The target was the molybdopterin synthase sulfur carrier subunit: MPKVTVRYWAAAKAAAGVAEEPYDADTLADALAAVRARHPGELTRVLQRCSFLVDGDPVGTRAHETVRLAEGGTVEVLPPFAGG

The starting antibody Fv, numbered sequentially along each chain, was: VH: QVQLQESGPGLVKPSQTLSLTCSFSGFSVSDRTSNVGWIRQPSGKGLEWLAYIIGNGLLYYNPSLKSRLTISKDTSKNQVSLKITSVTAADTAVYFCARLHELHIEYWGQGTLVTVSS VL: DIQMTQSTSSLSASVGDRVTITCRASQRIHKELAWYQQKPGKAVKLLIYYADKLQSGVPSRFSGSGSGTDYTLTISSLQQEDFATYFCQQGYNATTTFGQGTKLEIK

Folding the sequences together gives this model.
């Protein structure tokens, strides 16, 4: 399984209590499941509203189980954009 | 040394499109960690963020202006551009380009005044 | 949106004074707050990020503090070059917002 760094911005960073953490995961879905397992409280709630970058690329509307992770890669967890 | 330089039209007539360009030196807008954007300040008033590009192309627009704004980057020229359509006198301001770390502004340009006047 | 309020629009002080500028957020922002200095004819300068971290190249007389909703910028010994307008900014959510500014005038 690739080793990746999950970096948290802003409200997600506040909820995680740490700026970044390492995880082993093949897909974004697996990484986020591991994040929720490690952080079952506020961060799990915040994640429902977050956007994500994988190696700098927006994930957008892609299903998270289809987003594969690379060894040494990054997942950035961005807070949702407030309404339009 | 990081530097940012705005270029703009100075004067724009109402209903026209305002086009701004920012040239960067000391870093590359193609860097996957580069976050860049635009802020404005009407004369004697506060600062208002307009738009920014996160990473390789995640676009954020100020929701109050979203329908009129387009931000883009040109990696070959190391530039970021902003267009504002259908301008009015309310769009008269000093416009700043910016490099961000996360959501705070690490470096600002000098600013360029744009006046919207008949 | 998170509203940022700088209740004092203008503040006068003398060289050598200790000056405190305040900023209040409409909700908890967990130290995701920056302070900026704006002088006429010059680029805006980042002073403080994450509420209390001093930006590289900023004089040590500048400091930030606060948590929750209440934040302060302190200038420990005011210099003549510190005449400027100071803005706070929250980076807690993606709709980042600024305070209205506090103009510091030197007597």
């Amino acid at each position: 399984m690739p080793k990746v760094t999950v970096r948290y911005w802003a409200a997600a960073k506040a909820a995680a209590g740490v700026a970044e953490e390492p995880y082993d995961a093949d897909t974004l879905a697996d990484a986020l499941a591991a994040v929720r397992a490690r952080h079952p409280g506020e961060l799990t709630r915040v994640l429902q509203r977050c956007s994500f970058l994988v190696d700098g690329d927006p994930v957008g509307t892609r299903a998270h189980e289809t987003v594969r992770l690379a060894e040494g890669g990054t997942v950035e967890v961005l807070p949702p954009f407030a309404g339009g | 040394q990081v530097q940012l330089q705005e270029s703009g039209p100075g004067l724009v007539k109402p209903s026209q499109t305002l086009s701004l360009t920012c040239s960067f030196s000391g870093f590359s807008v193609s860097d996957r960690t580069s976050n860049v954007g635009w802020i404005r300040q009407p004369s004697g008033k506060g600062l208002e963020w307009l738009a920014y590009i996160i990473g390789n192309g995640l676009l954020y627009y100020n929701p109050s202006l979203k329908s009129r704004l387009t931000i883009s980057k040109d990696t070959s020229k190391n530039q970021v551009s902003l267009k504002i359509t259908s301008v009015t006198a309310a769009d008269t301001a000093v416009y700043f380009c910016a490099r961000l770390h996360e959501l705070h502004i690490e470096y600002w340009g000098q600013g360029t005044l744009v006046t919207v006047s008949s | 949106d998170i509203q940022m309020t700088q209740s004092t629009s203008s503040l006068s002080a003398s060289v050598g004074d200790r000056v405190t500028i305040t900023c209040r957020a409409s909700q908890r922002i967990h130290k995701e707050l920056a302070w900026y200095q704006q002088k006429p004819g010059k680029a805006v300068k980042l002073l403080i990020y994450y509420a209390d971290k001093l930006q590289s190249g900023v004089p040590s007389r500048f400091s930030g503090s606060g948590s929750g909703t209440d934040y302060t910028l302190t200038i420990s010994s005011l210099q003549q070059e510190d005449f400027a307008t100071y803005f706070c900014q929250q980076g807690y959510n993606a709709t980042t917002t600024f305070g209205q500014g506090t103009k510091l005038e030197i007597k």

All structures and changes in binding described here were predicted, not measured.

The first mutant was VH L58->W + VL Y92->W. VH L58 rested on target L53 and P58, while VL Y92 lay against target A11, their backbones hydrogen-bonded. Predicted affinity for the target fell sharply. No reliable complex emerged, so although tryptophan may have been too bulky at either site, neither substitution could be singled out. The starting design remained the running best.

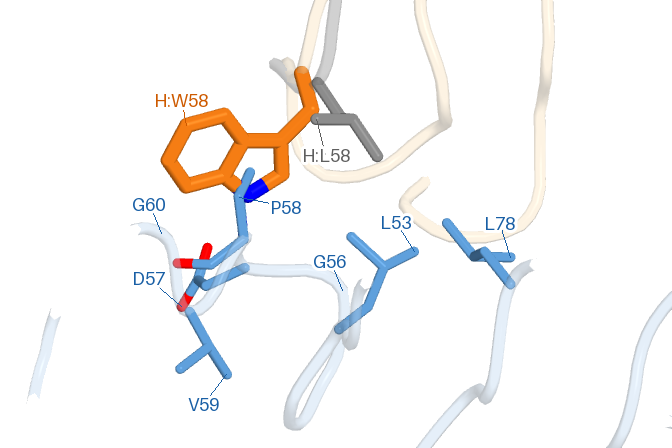
VH L58->W is overlaid on the earlier pose near target L53, P58 and L78, with the old side chain gray, the new one orange and target residues blue. The close-ups each come from a single predicted structure, whose polar contacts are dashed; only those that persist from model to model count as bonds in the text.

In VH E102->Y + VL T95->I, the original glutamate formed salt bridges with target R7 and K13 and touched W9; the threonine only grazed target F81 and A82. Had this pair gone ahead, the running best would have been much the better predicted binder. The mutant could not be placed with confidence, plausibly because the charge pairing was gone.

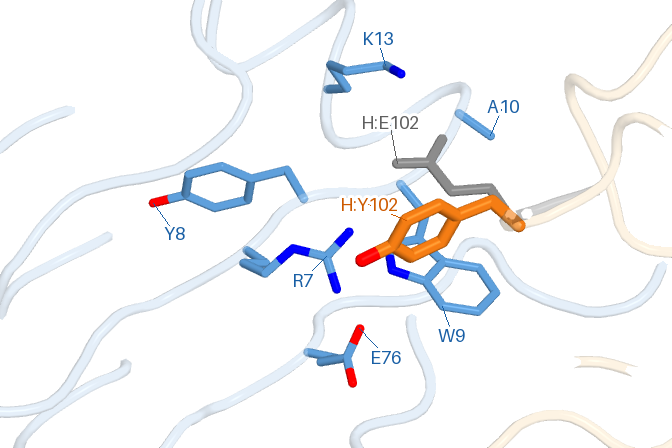
VH E102->Y is overlaid on the earlier pose beside target R7, W9 and K13.

Next came VH I54->L + VH G55->H. The isoleucine packed against target W9, and the glycine just brushed target G56. The computed effect on binding was strongly detrimental, and the docking was uncertain. Altered branching beside W9, or a side chain where the loop had none, could have been responsible.

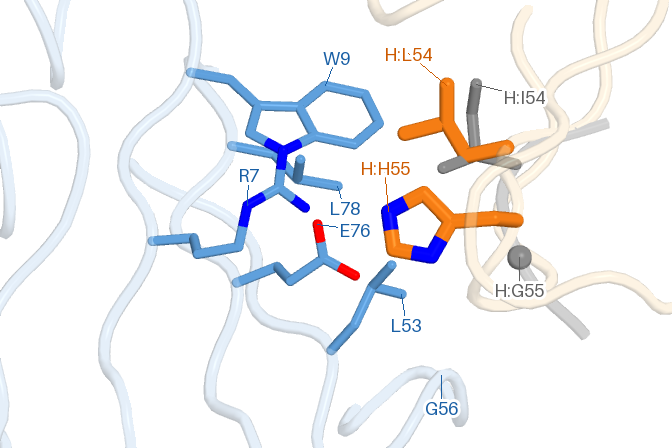
VH I54->L + VH G55->H is overlaid on the earlier pose near target W9, L53 and G56.

VH E102->W was then examined alone, replacing the acid that met target R7, W9 and K13. Modelled binding was greatly diminished, with no dependable pose. This time the loss belonged to one position, suggesting that a large aromatic ring could not stand in for a carboxylate facing basic residues.

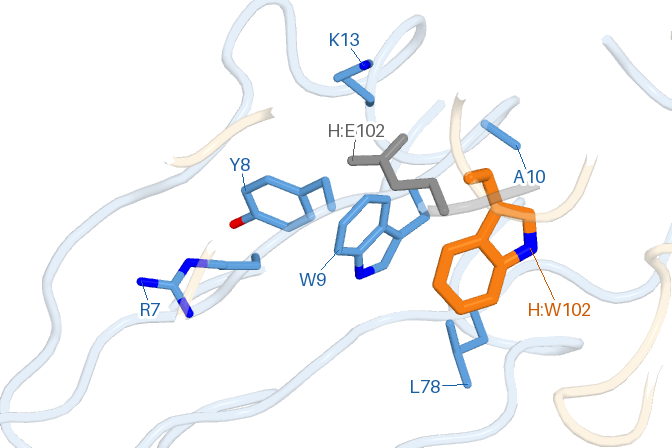
VH E102->W is shown with target R7, W9 and K13.

VH I54->P + VH Y60->P changed residues that touched target W9 and F81, respectively. As far as predicted binding went, the pair was very harmful. No convincing arrangement was found. Proline restricts the backbone and lacks an amide hydrogen, so it may have distorted CDR-H2 as well as altering those contacts.

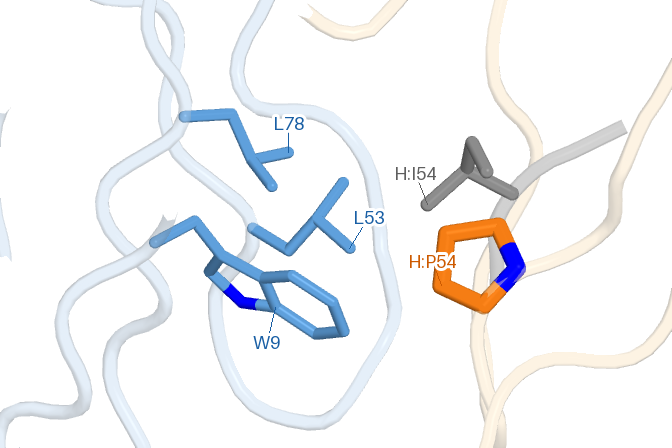
VH I54->P is shown with target W9, L53 and L78.

VL Y92->K replaced the tyrosine that packed against target A11 and shared a backbone hydrogen bond with it. Against the target, this mutant was predicted to perform far worse than the running best. Its placement was unresolved. Lysine could in principle make the same backbone bond, so the tyrosine side chain itself probably mattered.

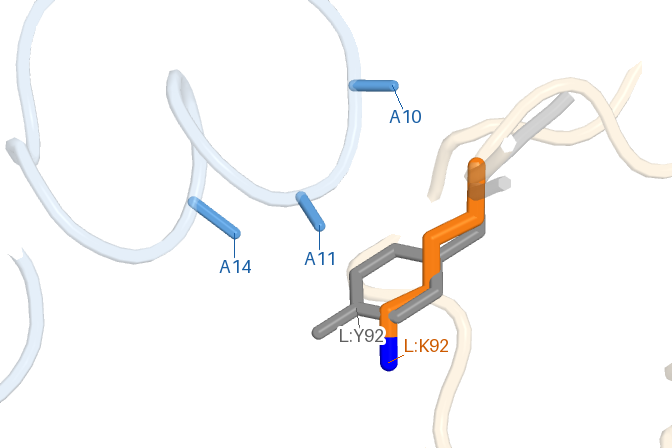
VL Y92->K is overlaid on the earlier pose beside target A10, A11 and A14.

In VH R32->K + VH N56->R, the original arginine touched target D55 and hydrogen-bonded to its backbone. The asparagine lay against target G56, bonded backbone to backbone, and also hydrogen-bonded to D57. Predicted affinity increased, and this mutant became the running best.

VH K32 still touched D55. VH R56 kept the G56 bond, bonded to the D55 backbone and formed a salt bridge with D57; elsewhere, VL N93 gained contact with target A82. Extra positive charge at this acidic loop probably helped, though the two substitutions were not separated.

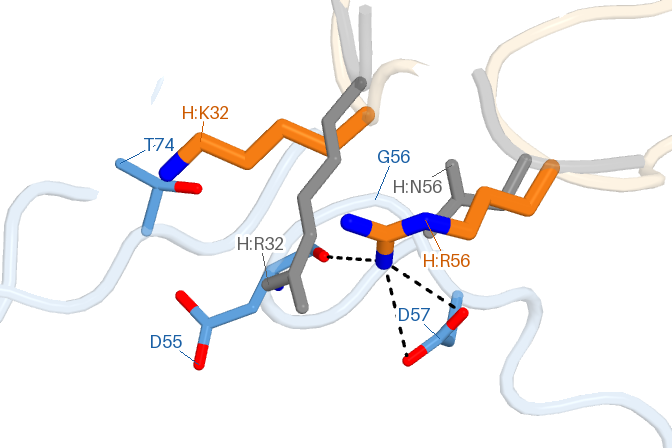
VH R32->K + VH N56->R is shown with target D55, G56 and D57.

On that background came VL E32->R + VL Y92->V. The glutamate touched target A10 and formed a salt bridge with K13, while the tyrosine sat on target A11. Had these been adopted, the running best would have bound far better by prediction. No trustworthy pose resulted. Repulsion between arginine and K13, loss of the ring, or both were plausible causes.

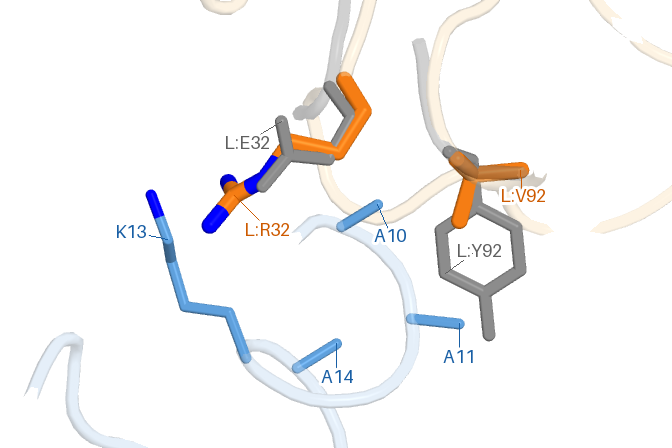
VL E32->R + VL Y92->V is shown with target A10, A11 and K13.

VH E102->V removed a glutamate that now touched target W9 and paired with K13. The effect on predicted binding was severely detrimental. Valine still reached W9, but the salt bridge vanished, as did the contact between VH K32 and target D55. Together with the tyrosine and tryptophan mutants, this suggested that the position needed its negative charge.

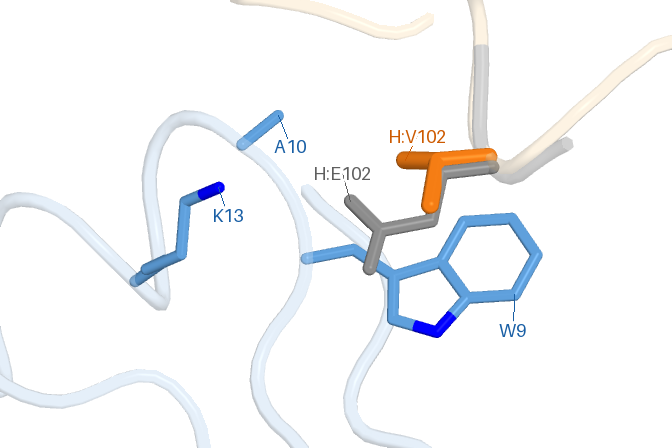
VH E102->V is shown with target W9, A10 and K13.

VL Y92->R + VL T95->E was examined next, changing the tyrosine on target A11 and a threonine that skimmed target F81 and A82. Computed binding was much diminished. Arginine touched A11 without the backbone hydrogen bond, and glutamate made only glancing contact with target F81, A82 and G83. The lost bond, or charges lacking partners, may have been costly.

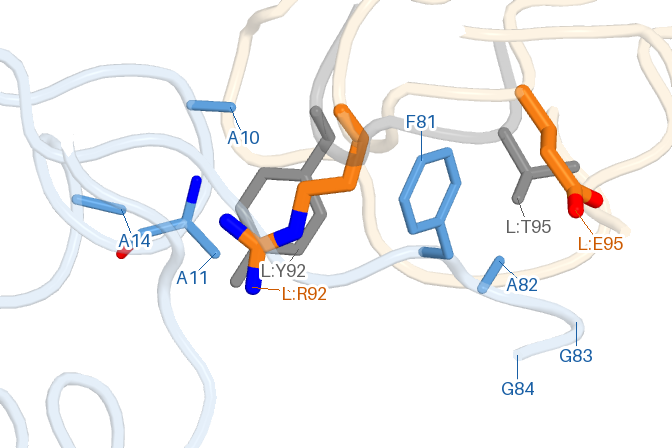
VL Y92->R + VL T95->E is shown with target A11, F81, A82 and G83.

In VH G55->Y + VL A94->Y, the glycine had scarcely met target L53 and G56, whereas the alanine sat against target F81. For binding, the pair was expected to be highly detrimental. The complex could not be modelled reliably; perhaps one or both sites lacked room for a ring.

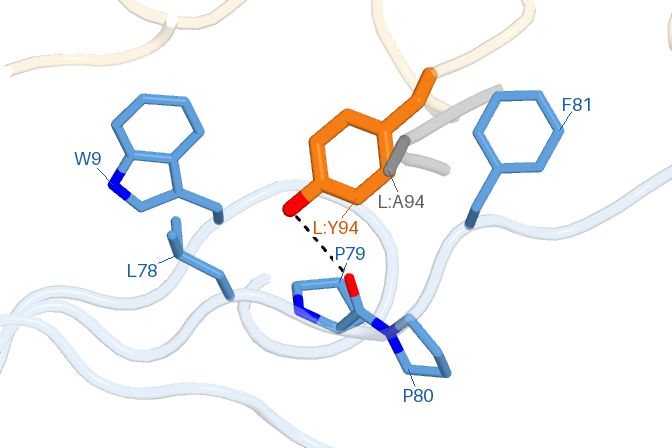
VL A94->Y is shown with target P79, P80 and F81.

VH K32->V replaced the lysine resting on target D55. Against the target, the mutant performed worse than the running best in the predictions. Valine touched target G56 instead. A long, positive side chain, whether lysine or the earlier arginine, seemed better suited to reaching the aspartate.

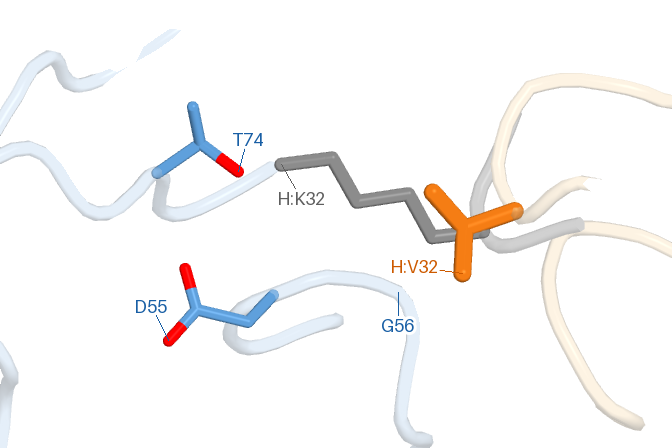
VH K32->V is shown with target D55, G56 and T74.

VH R56->N + VL E32->S changed the arginine bonded to target D55, G56 and D57, and the glutamate that met target A10 and K13. Modelled affinity decreased. Asparagine hydrogen-bonded to G56 and D57 but missed the D55 backbone, and serine only brushed A10. Each site lost a salt bridge, and either loss could have contributed.

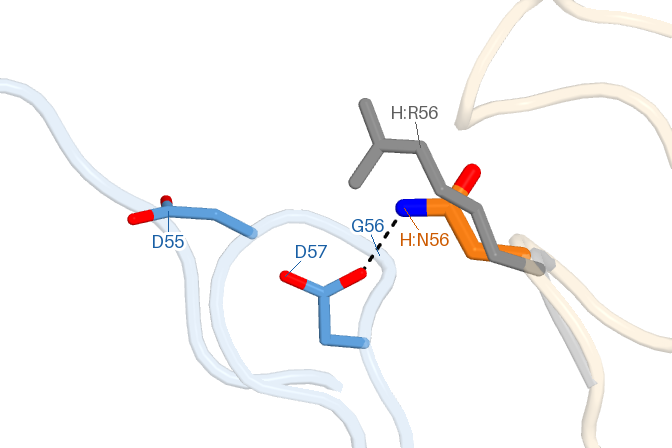
VH R56->N is shown with target D55, G56 and D57.

VL N93->V replaced an asparagine lying against target A82. With this substitution in place, the running best was outperformed as a predicted binder, so the valine was carried forward. It kept the A82 contact, while VH L103 gained one with target P79. A nonpolar side chain probably suited this nonpolar stretch better than an amide did.

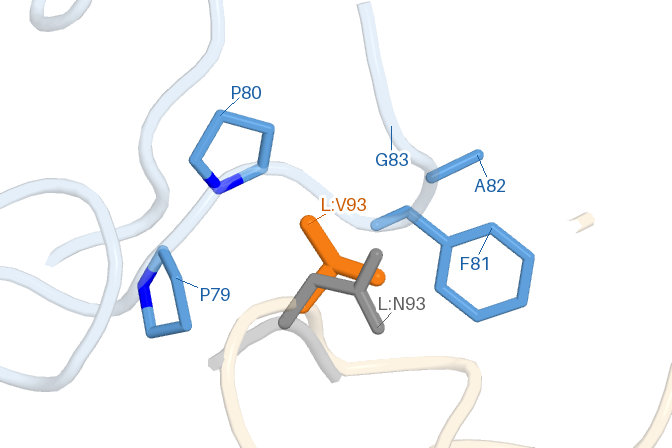
VL N93->V is shown with target P79, F81 and A82.

In VH N35->T + VL G91->Q, the original residues made only marginal contact with target W9 and A10, respectively. The computed effect on binding was unfavorable. Both new residues stayed marginal. VH E102 regained its salt bridge with target R7, but VH Y60 lost contact with target L78, and VL T95 lost a backbone hydrogen bond with target F81. Those indirect losses may have outweighed the gain.

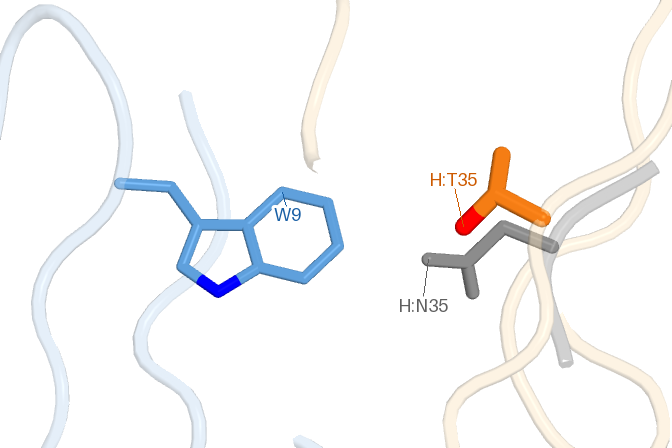
VH N35->T is shown with target W9.

Then VH N35->V + VL T95->S was examined. The asparagine hardly reached target W9; the threonine by now packed against target F81 and hydrogen-bonded to its backbone through both main chain and side chain. Predicted binding was enhanced, making this the running best.

Valine packed against W9, and serine retained the F81 contacts except the side-chain bond. VH K32 and T33 gained contacts with target G56 and E76, respectively, and VH L58 replaced VH Y60 against target L78. Better nonpolar cover for W9, which threonine had not provided, was a plausible reason, although serine's share remained unknown.

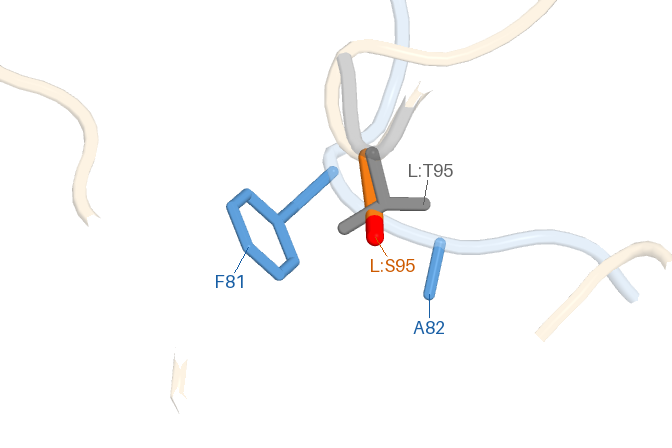
VL T95->S is shown with target F81 and A82.

VL V93->T changed a valine that now touched both target F81 and A82. As far as modelled binding went, the substitution was detrimental. Threonine kept A82 but lost F81. Because it resembles valine in shape, with a hydroxyl in place of a methyl, this pointed to a preference for nonpolar character, as the comparison with asparagine had.

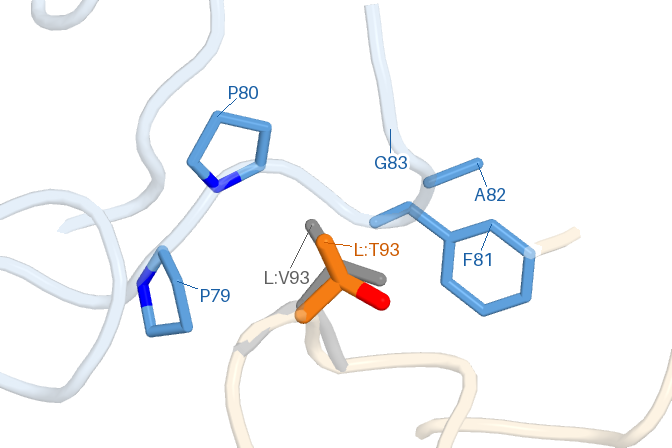
VL V93->T is shown with target P80, F81 and A82.

The best design overall carried VH R32->K + VH N35->V + VH N56->R + VL N93->V + VL T95->S. It had a confidently modelled interface and was predicted to bind far better than the start.

Its sequence was: VH: QVQLQESGPGLVKPSQTLSLTCSFSGFSVSDKTSVVGWIRQPSGKGLEWLAYIIGRGLLYYNPSLKSRLTISKDTSKNQVSLKITSVTAADTAVYFCARLHELHIEYWGQGTLVTVSS VL: DIQMTQSTSSLSASVGDRVTITCRASQRIHKELAWYQQKPGKAVKLLIYYADKLQSGVPSRFSGSGSGTDYTLTISSLQQEDFATYFCQQGYVASTTFGQGTKLEIK

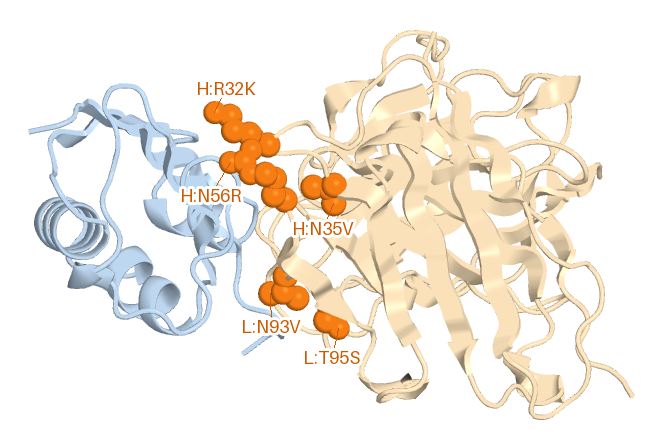
The whole final complex is shown with the target pale blue, the binder pale orange and side chains that differ from the start as orange spheres.

Taken together, the predictions favored matched charges at two patches. At the target's D55 to D57 loop, they preferred long basic side chains, VH K32 and R56. At target K13 they preferred acids, VH E102 and VL E32, although only the former was tested alone.

Elsewhere they favored close, mostly nonpolar packing. VH V35 and I54 covered target W9, VH L58 met target L53, P58 and L78, and VL Y92 supplied an aromatic side chain and a backbone bond at target A11. Target F81 was surrounded by VH W49, Y60 and P63 and by compact residues in CDR-L3: nonpolar VL V93, with VL A94 and S95 providing backbone hydrogen bonds.

What the predictions argued against was removing the paired charges, replacing VL Y92, or putting a polar residue at VL 93. On the less direct evidence of paired substitutions, they also disfavored prolines at VH 54 and 60 and bulky rings at VH 55, VH 58 and VL 94.